# Substitutions in a minibinder against a Thermotogaceae cupin

Our target was a cupin from Thermotogaceae.

Target sequence: MRTFVNAHEVVPKKVKEGIEMKVLVWSGKLMMTQVSFKKGCVGDLHSHPHEQISYVVEGEFMYSVGEEKYHMKAGSAIYVPSNVKHQVEALTDGVLLDVFTPIREDYVPHSL

Starting minibinder sequence: GLSPEEREYERELERLTREFLQARDARYRFEQLLRAKRLAAGGRYRPTPAERREYRRLTRVYERAARALYALLAAHGLYFFY

A model of the two together, with the target as the first chain:
Amino acid sequence: MRTFVNAHEVVPKKVKEGIEMKVLVWSGKLMMTQVSFKKGCVGDLHSHPHEQISYVVEGEFMYSVGEEKYHMKAGSAIYVPSNVKHQVEALTDGVLLDVFTPIREDYVPHSL
Amino acid sequence: GLSPEEREYERELERLTREFLQARDARYRFEQLLRAKRLAAGGRYRPTPAERREYRRLTRVYERAARALYALLAAHGLYFFY
């Protein structure tokens, strides 16, 4: 687990071309990550058992949850229910904060 | 309404999600037990051989459940990662 970190001190992981993730803090029930996108990058369509909240730190995104699409900008937040398909496209360079419950163990070193 | 294929997917997703969360929770409870022992010992606790065996067992159950769920998602063009 990690209780505290300054985001600038975390070495990012490349998720795919133009998308980088920083795992910030977590316990057994909650995890927060910061994800940076270059303009035009599209995350993969996916689902997972974890409930998720995304919050836009900066930039603009088109965020799909199920069959609904939302134009998100700084200060926007969205909830993704368990196992609901979702996908995000960066309309500009941007940064999201993602919160998961339970934690994404696949993001923690030595978990999988 | 859902097609027969979509109903089968949803049924399997529900079952595998339940198994994944149960396995994850069991391992998490065991981790919390070990964490409590470490705190009581000022951070110097070492798990016993029996505790290490149990953690490995719980981890194998978790990994099997995760692989099964991941395989279902992949078979439907979805990714478990990010």

Every structure and outcome here was computed by a prediction model, and no binding was measured.

## R24S

Let's begin in the binder's first helix with R24S. Arg24 hydrogen-bonded to the backbone of target Gly28, lay against Pro102 and formed a salt bridge with Glu105.

This design ranked far higher and became the running best. Serine only grazed target Pro102, but the binder shifted, bringing its Tyr70 against target Asp106 and pairing its Leu78 backbone with target Ser47. Despite its attractive contacts, the long arginine had probably obstructed a better fit.

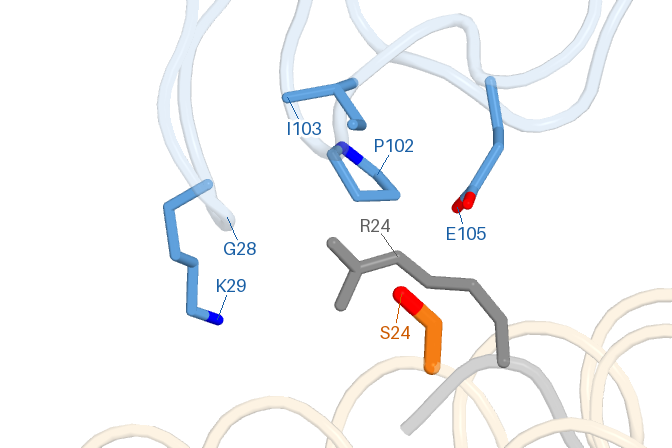
R24S near target Gly28, Pro102 and Glu105, with the old side chain gray, the new one orange and target residues blue. Each close-up shows one of several predicted models, with close polar atoms joined by dashes; the description keeps to bonds found in a majority of the models.

## F20Y, Y62V and L78A

Next came F20Y, Y62V and L78A. Binder Phe20, in the first helix, touched target Pro49 and His50; Tyr62, in the second, touched Glu105; and Leu78, in the C-terminal loop, touched His46 and Lys85.

The calculation disfavored the trio. The pose moved and Tyr20 added hydrogen bonds to target His50 and the Ile103 backbone, while Ala78 kept only its backbone pairing. Losing the leucine's packing may have outweighed those gains.

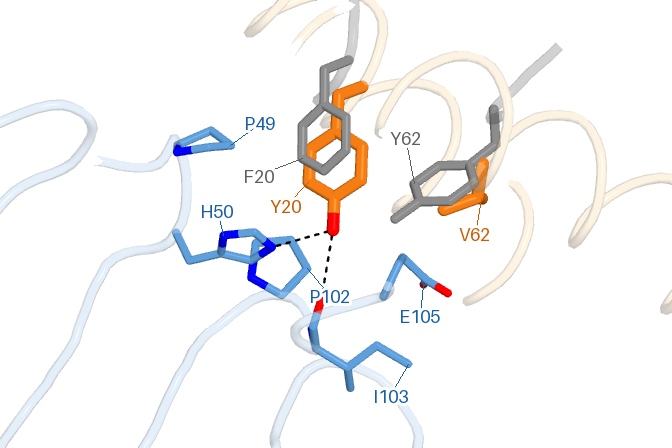
F20Y and Y62V beside target Pro49, His50, Ile103 and Glu105.

## S24Y and L73E

S24Y and L73E replaced two lightly engaged binder residues: Ser24 brushed target Pro102, and Leu73, in the second helix, brushed Ser47 and His48.

The design ranked far below the running best. The binder could not be placed reliably, so we had no contacts to read. Renewed bulk at position 24 was one possible cause, the added charge another.

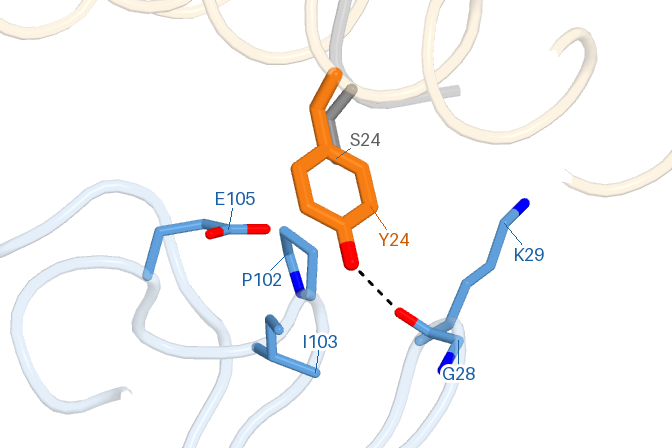
S24Y with target Gly28, Pro102 and Glu105.

## Y62L, L69V and F80G

Now consider Y62L, L69V and F80G. In the binder's second helix, Tyr62 rested on target Glu105 and Leu69 on Pro49, while loop residue Phe80 met target Asp44 and His46.

Together these were predicted to stabilize the complex, and all were carried forward. Leu62 and Val69 kept the same partners, Gly80 made a backbone hydrogen bond to target Arg104, and the first helix gained packing against target Pro49 and Pro102. Smaller side chains perhaps let the binder settle closer.

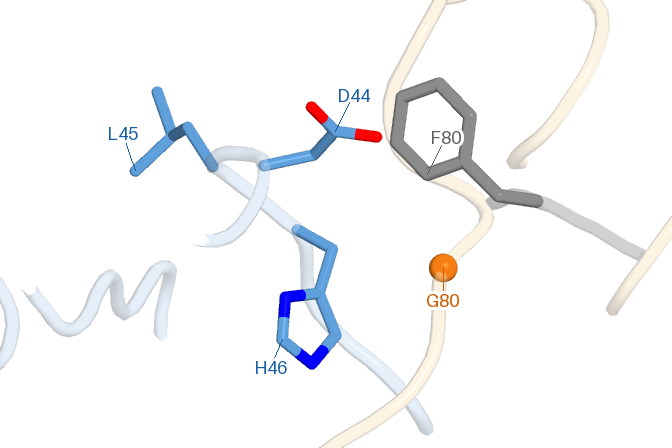
F80G beside target Asp44, Leu45 and His46.

## T17N and Y82N

T17N and Y82N introduced two asparagines. First-helix Thr17 touched target Pro49 and hydrogen-bonded to Asn83; the binder's terminal Tyr82 sat among target Val15, Ile19, Val35 and Val88.

The pair was predicted to be very harmful. Asn17 scarcely reached its partners, and Asn82 made only polar contacts, including one to target Asp98. Stripping nonpolar packing from both sites likely contributed.

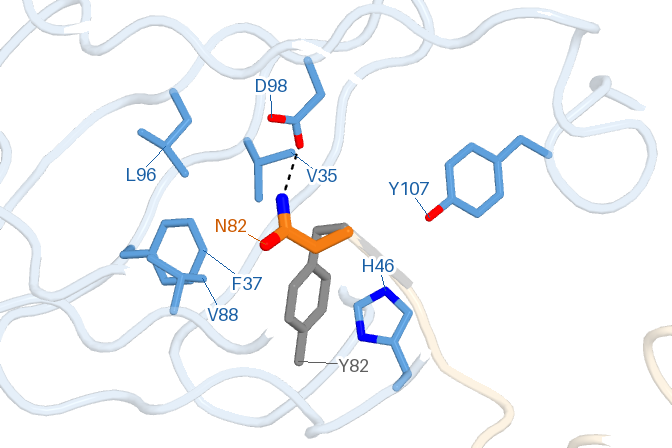
Y82N among target Val35, Val88 and Asp98.

## F20R and S24Y

F20R and S24Y sat a helical turn apart. Binder Phe20 covered target Pro49, His50, Pro102 and Glu105, and Ser24 also met that Pro102.

The calculation strongly disfavored this design and gave it no dependable pose. Crowding by tyrosine was again plausible, though we cannot separate it from placing a charge against the target's prolines.

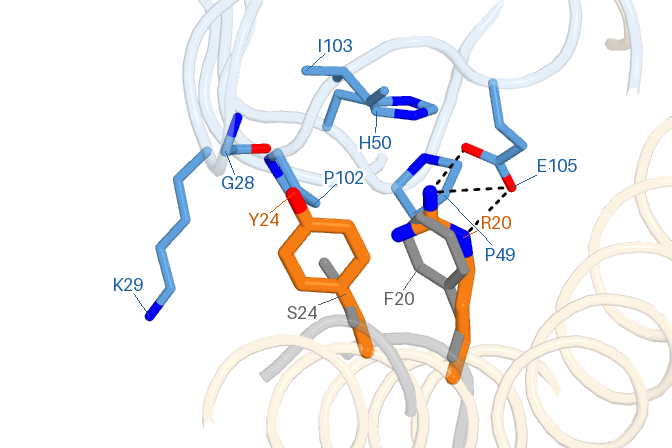
F20R and S24Y near target Pro49, His50 and Pro102.

## R27V and E31D

Farther along that helix came R27V and E31D. Binder Arg27 only skimmed target Ile103, as Glu31 did target Gly28.

This design ranked lower than the running best. Neither new residue held a steady contact, so the interface explained little. Valine and aspartate both form helices less readily, which may have mattered.

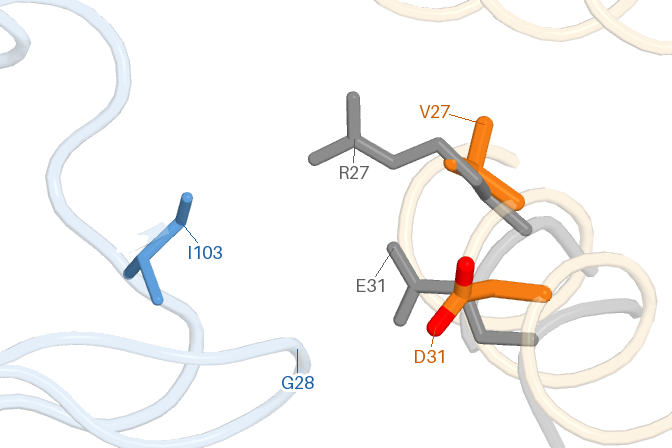
R27V and E31D with target Gly28 and Ile103.

## F20H and F81I

F20H and F81I exchanged two binder phenylalanines. Phe20 lay over target Pro49, His50, Pro102 and Glu105, and Phe81, in the loop, against Val15 and Tyr107.

The substitutions were predicted to be harmless, and the running best stayed. His20 left the prolines but hydrogen-bonded to target Glu105, while Ile81 kept both packing partners and added target Met21. Gains and losses apparently balanced.

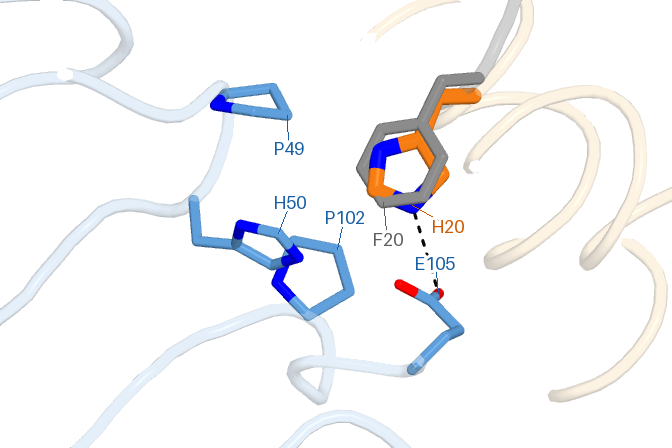
F20H beside target Pro49, His50, Pro102 and Glu105.

## E31Y, Y70R and F81M

E31Y, Y70R and F81M spanned both helices and the loop. Binder Glu31 grazed target Gly28, Tyr70 touched target His50 and hydrogen-bonded to Asp106, and Phe81 met target Val15 and Tyr107.

The ranking hardly moved, and none was kept. Tyr31 reached target Met1 and Gly28, Arg70 retained only packing with Asp106, and Met81 lay against Lys13 and Tyr107. New contacts possibly offset the losses at position 70.

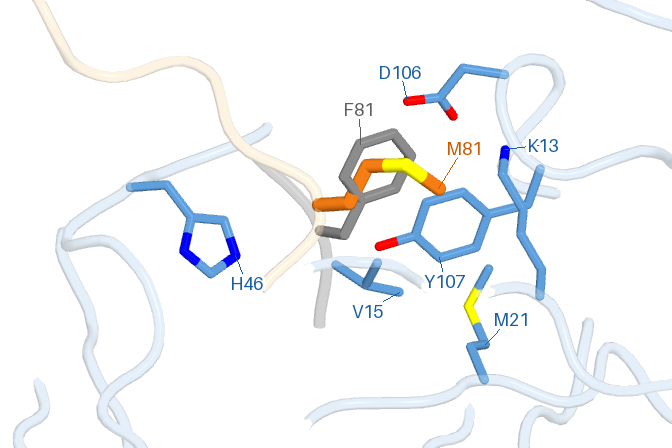
F81M among target Lys13, Val15 and Tyr107.

## L13D, V69L and Y70F

What about L13D, V69L and Y70F? First-helix Leu13 leaned on target Asn83, Val69 met target Pro49, and Tyr70 hydrogen-bonded to target Asp106.

These were predicted to destabilize the complex greatly. Leu69 kept its contact, but Asp13 disengaged, Phe70 lacked the hydrogen bond, and binder Thr17 lost its bond to target Asn83. The cost may have come from loosening both helices at once.

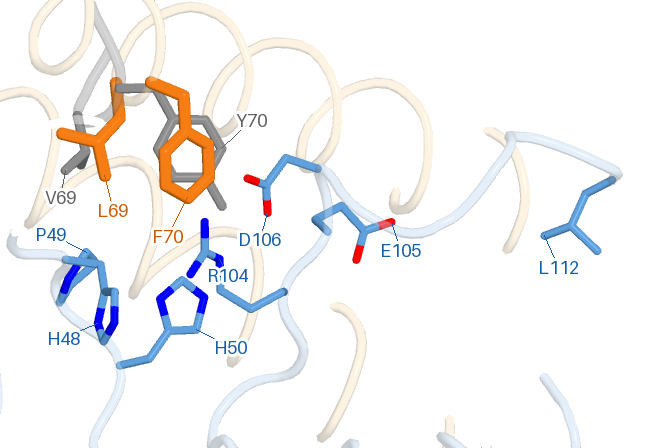
Y70F and V69L near target Pro49, His50 and Asp106.

## Y82L

Y82L changed only the binder's last residue, whose ring lay among target Val15, Ile19, Val35 and Val88.

The design ranked about level with the running best, which was retained. Leu82 nestled against target Ile19, Val35 and Phe37. Set beside the earlier asparagine, this suggested that nonpolar bulk mattered more than tyrosine itself.

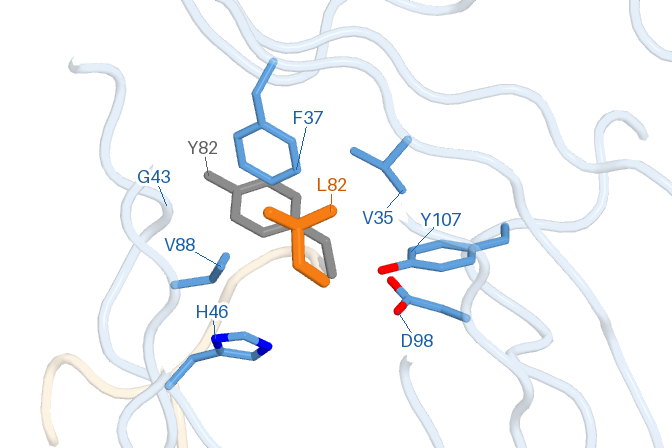
Y82L among target Val35, Phe37 and Val88.

## L78K

With L78K we returned to the loop leucine that touched target Lys85 and paired with the Ser47 backbone.

This substitution was predicted to be harmful. Lys78 preserved the backbone bond but lost the packing, just as alanine had. Leucine probably suited the hydrocarbon stretch of target Lys85, whereas another lysine brought a like charge.

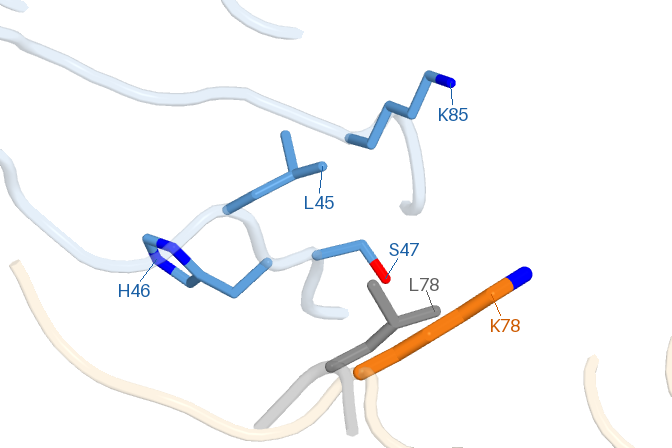
L78K beside target Ser47 and Lys85.

## E63R and G80S

E63R and G80S came together. Second-helix Glu63 barely reached target Ser111, and loop Gly80 bonded through its backbone to target Arg104.

The calculation favored the pair, making this the running best. Arg63 formed a salt bridge with target Glu105, while Ser80 hydrogen-bonded to target Asp44 and touched His46. Several earlier designs had put Glu63 near that same glutamate, so reversing the charge plausibly helped, although neither substitution was tested alone.

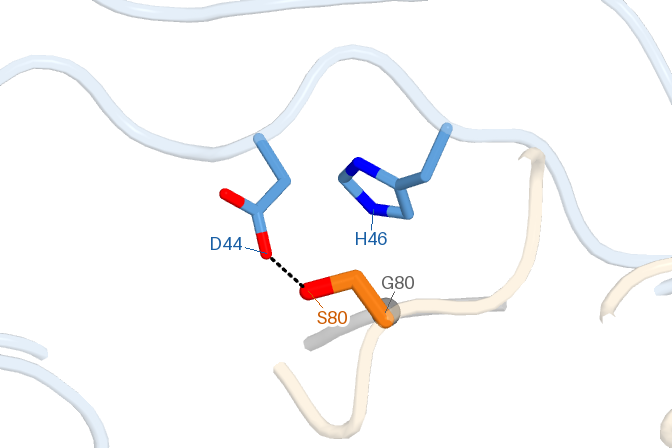
G80S with target Asp44 and His46.

## Y79S

Y79S shortened a binder loop residue that hydrogen-bonded to target Asp106.

The resulting design ranked lower. Ser79 gave up that bond and took over the backbone pairing with target Ser47 from binder Leu78, while Ser80 lost its bond to target Asp44. The tyrosine may have held the loop in register.

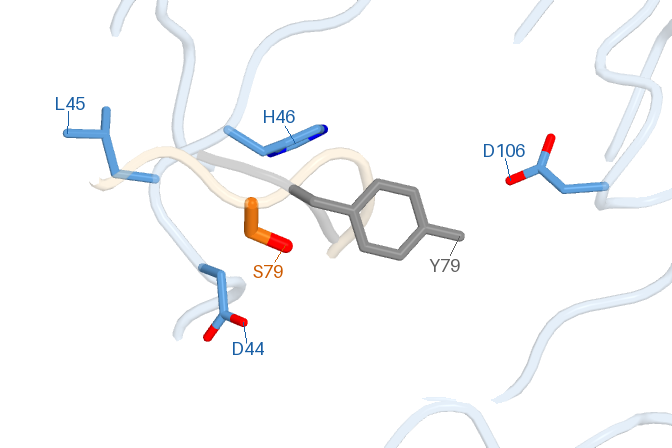
Y79S near target Asp44, His46 and Asp106.

## G77L

G77L added a side chain where the binder's loop just brushed target Leu45.

It was strongly disfavored by the calculation. Leu77 did contact target Leu45 and Lys85, but the binder shifted and its Tyr70 let go of target Asp106. Glycine's small size or backbone freedom was probably needed for the earlier pose.

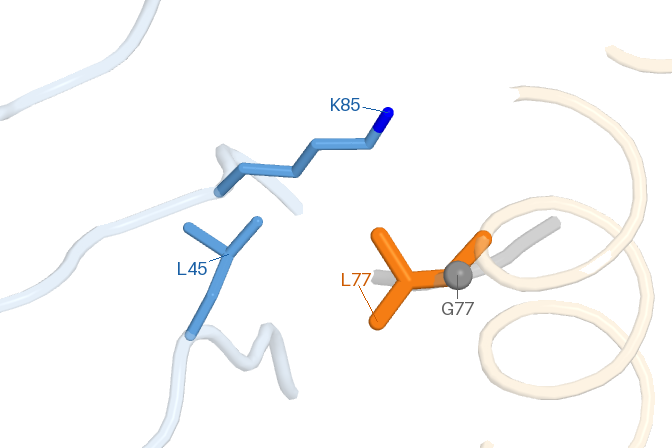
G77L near target Leu45 and Lys85, with the old binder laid onto the new pose.

## R27V and Y70R

R27V and Y70R reappeared in a different setting. Binder Arg27 now formed a salt bridge with target Glu105, and Tyr70 still engaged target His50 and Asp106.

The combination was predicted to destabilize the complex. Val27 had no lasting contact, Arg70 hardly touched Asp106, and binder Arg63 lost its salt bridge too. A weaker hold on the target's acidic pair seemed the likely cause.

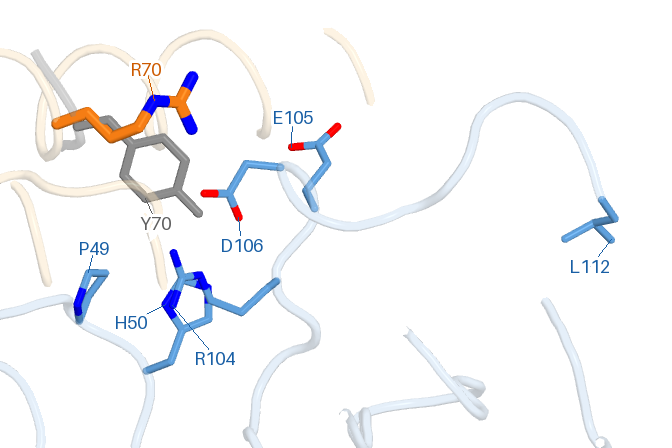
Y70R beside target His50, Glu105 and Asp106.

## Y28F

Y28F removed the hydroxyl from a first-helix ring lying against target Gly28 and Lys29.

The calculation was essentially indifferent, and tyrosine stayed. Phe28 made the same contacts, suggesting that the ring did the work here.

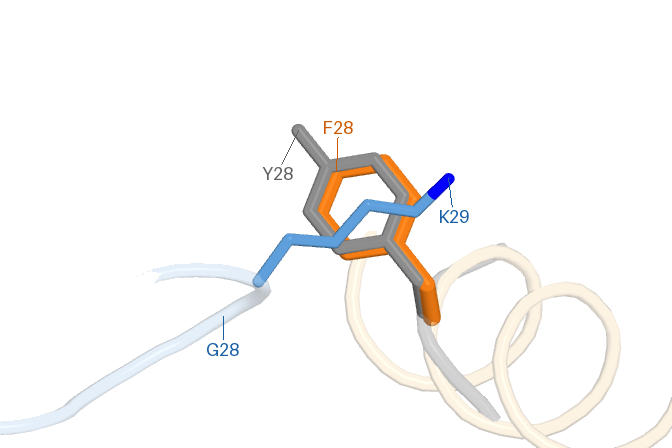
Y28F against target Gly28 and Lys29.

## F20E

F20E replaced the binder ring covering target Pro49, His50 and Pro102.

This design ranked below the running best. Glu20 made only glancing contact, and binder Tyr70 slipped off target His50. A carboxylate was presumably a poor match for this patch of rings.

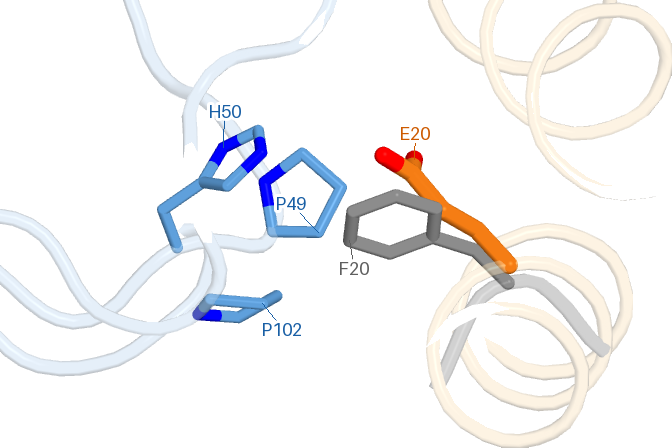
F20E near target Pro49, His50 and Pro102.

## R63K and Y79I

Now take R63K and Y79I. Binder Arg63 held a salt bridge to target Glu105, and Tyr79 a hydrogen bond to target Asp106.

The pair was predicted to be harmful. Lys63 still touched Glu105 but without the bridge, Ile79 barely met the target, and binder Tyr70 also lost its bond to Asp106. Keeping the charge at one site and some bulk at the other apparently could not replace those polar contacts.

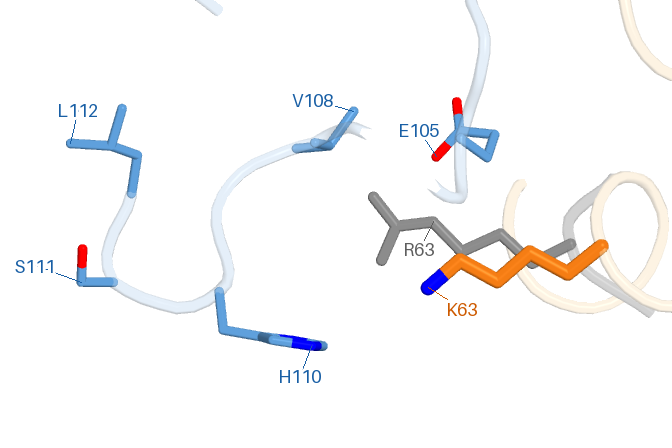
R63K with target Glu105, Val108 and Ser111.

## What the predictions favored

The best design overall carried R24S, Y62L, E63R, L69V and F80S, the last by way of glycine. It ranked far higher than the start, with a confidently predicted interface.

Final sequence: GLSPEEREYERELERLTREFLQASDARYRFEQLLRAKRLAAGGRYRPTPAERREYRRLTRVLRRAARAVYALLAAHGLYSFY

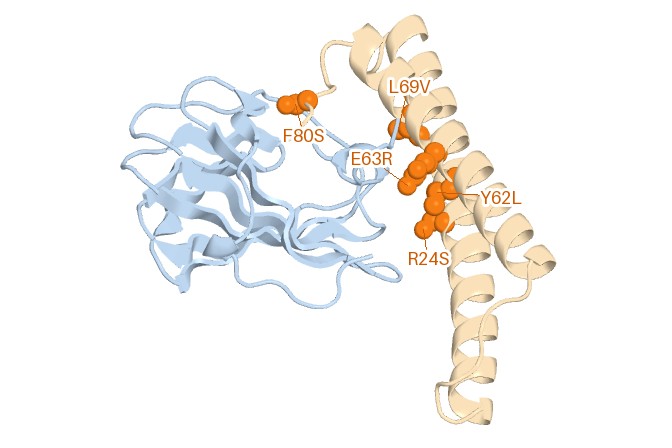
The whole final complex, with the target pale blue, the binder pale orange and side chains that differ from the start as orange spheres.

So what did this target want? On the binder's first helix, the predictions favored a small residue at 24, the only improvement isolated by a single substitution. They also favored a ring at 20 over target Pro49, His50 and Pro102, with binder Leu13 and Thr17 holding target Asn83.

The target's acidic pair was best served by arginines at binder positions 27 and 63, facing Glu105, and hydrogen-bonding tyrosines at 70 and 79, facing Asp106. Elsewhere in the binder's loop, the predictions favored glycine at 77, leucine at 78, a small residue such as serine at 80, and nonpolar bulk at 81 and 82. Many of these preferences were inferred from grouped substitutions.

The things to avoid, by these calculations, were bulk at 24 or 77, charge at 20 or 78, and probably a small polar residue at 82. New contacts at one position often failed to improve the ranking when established ones were lost elsewhere.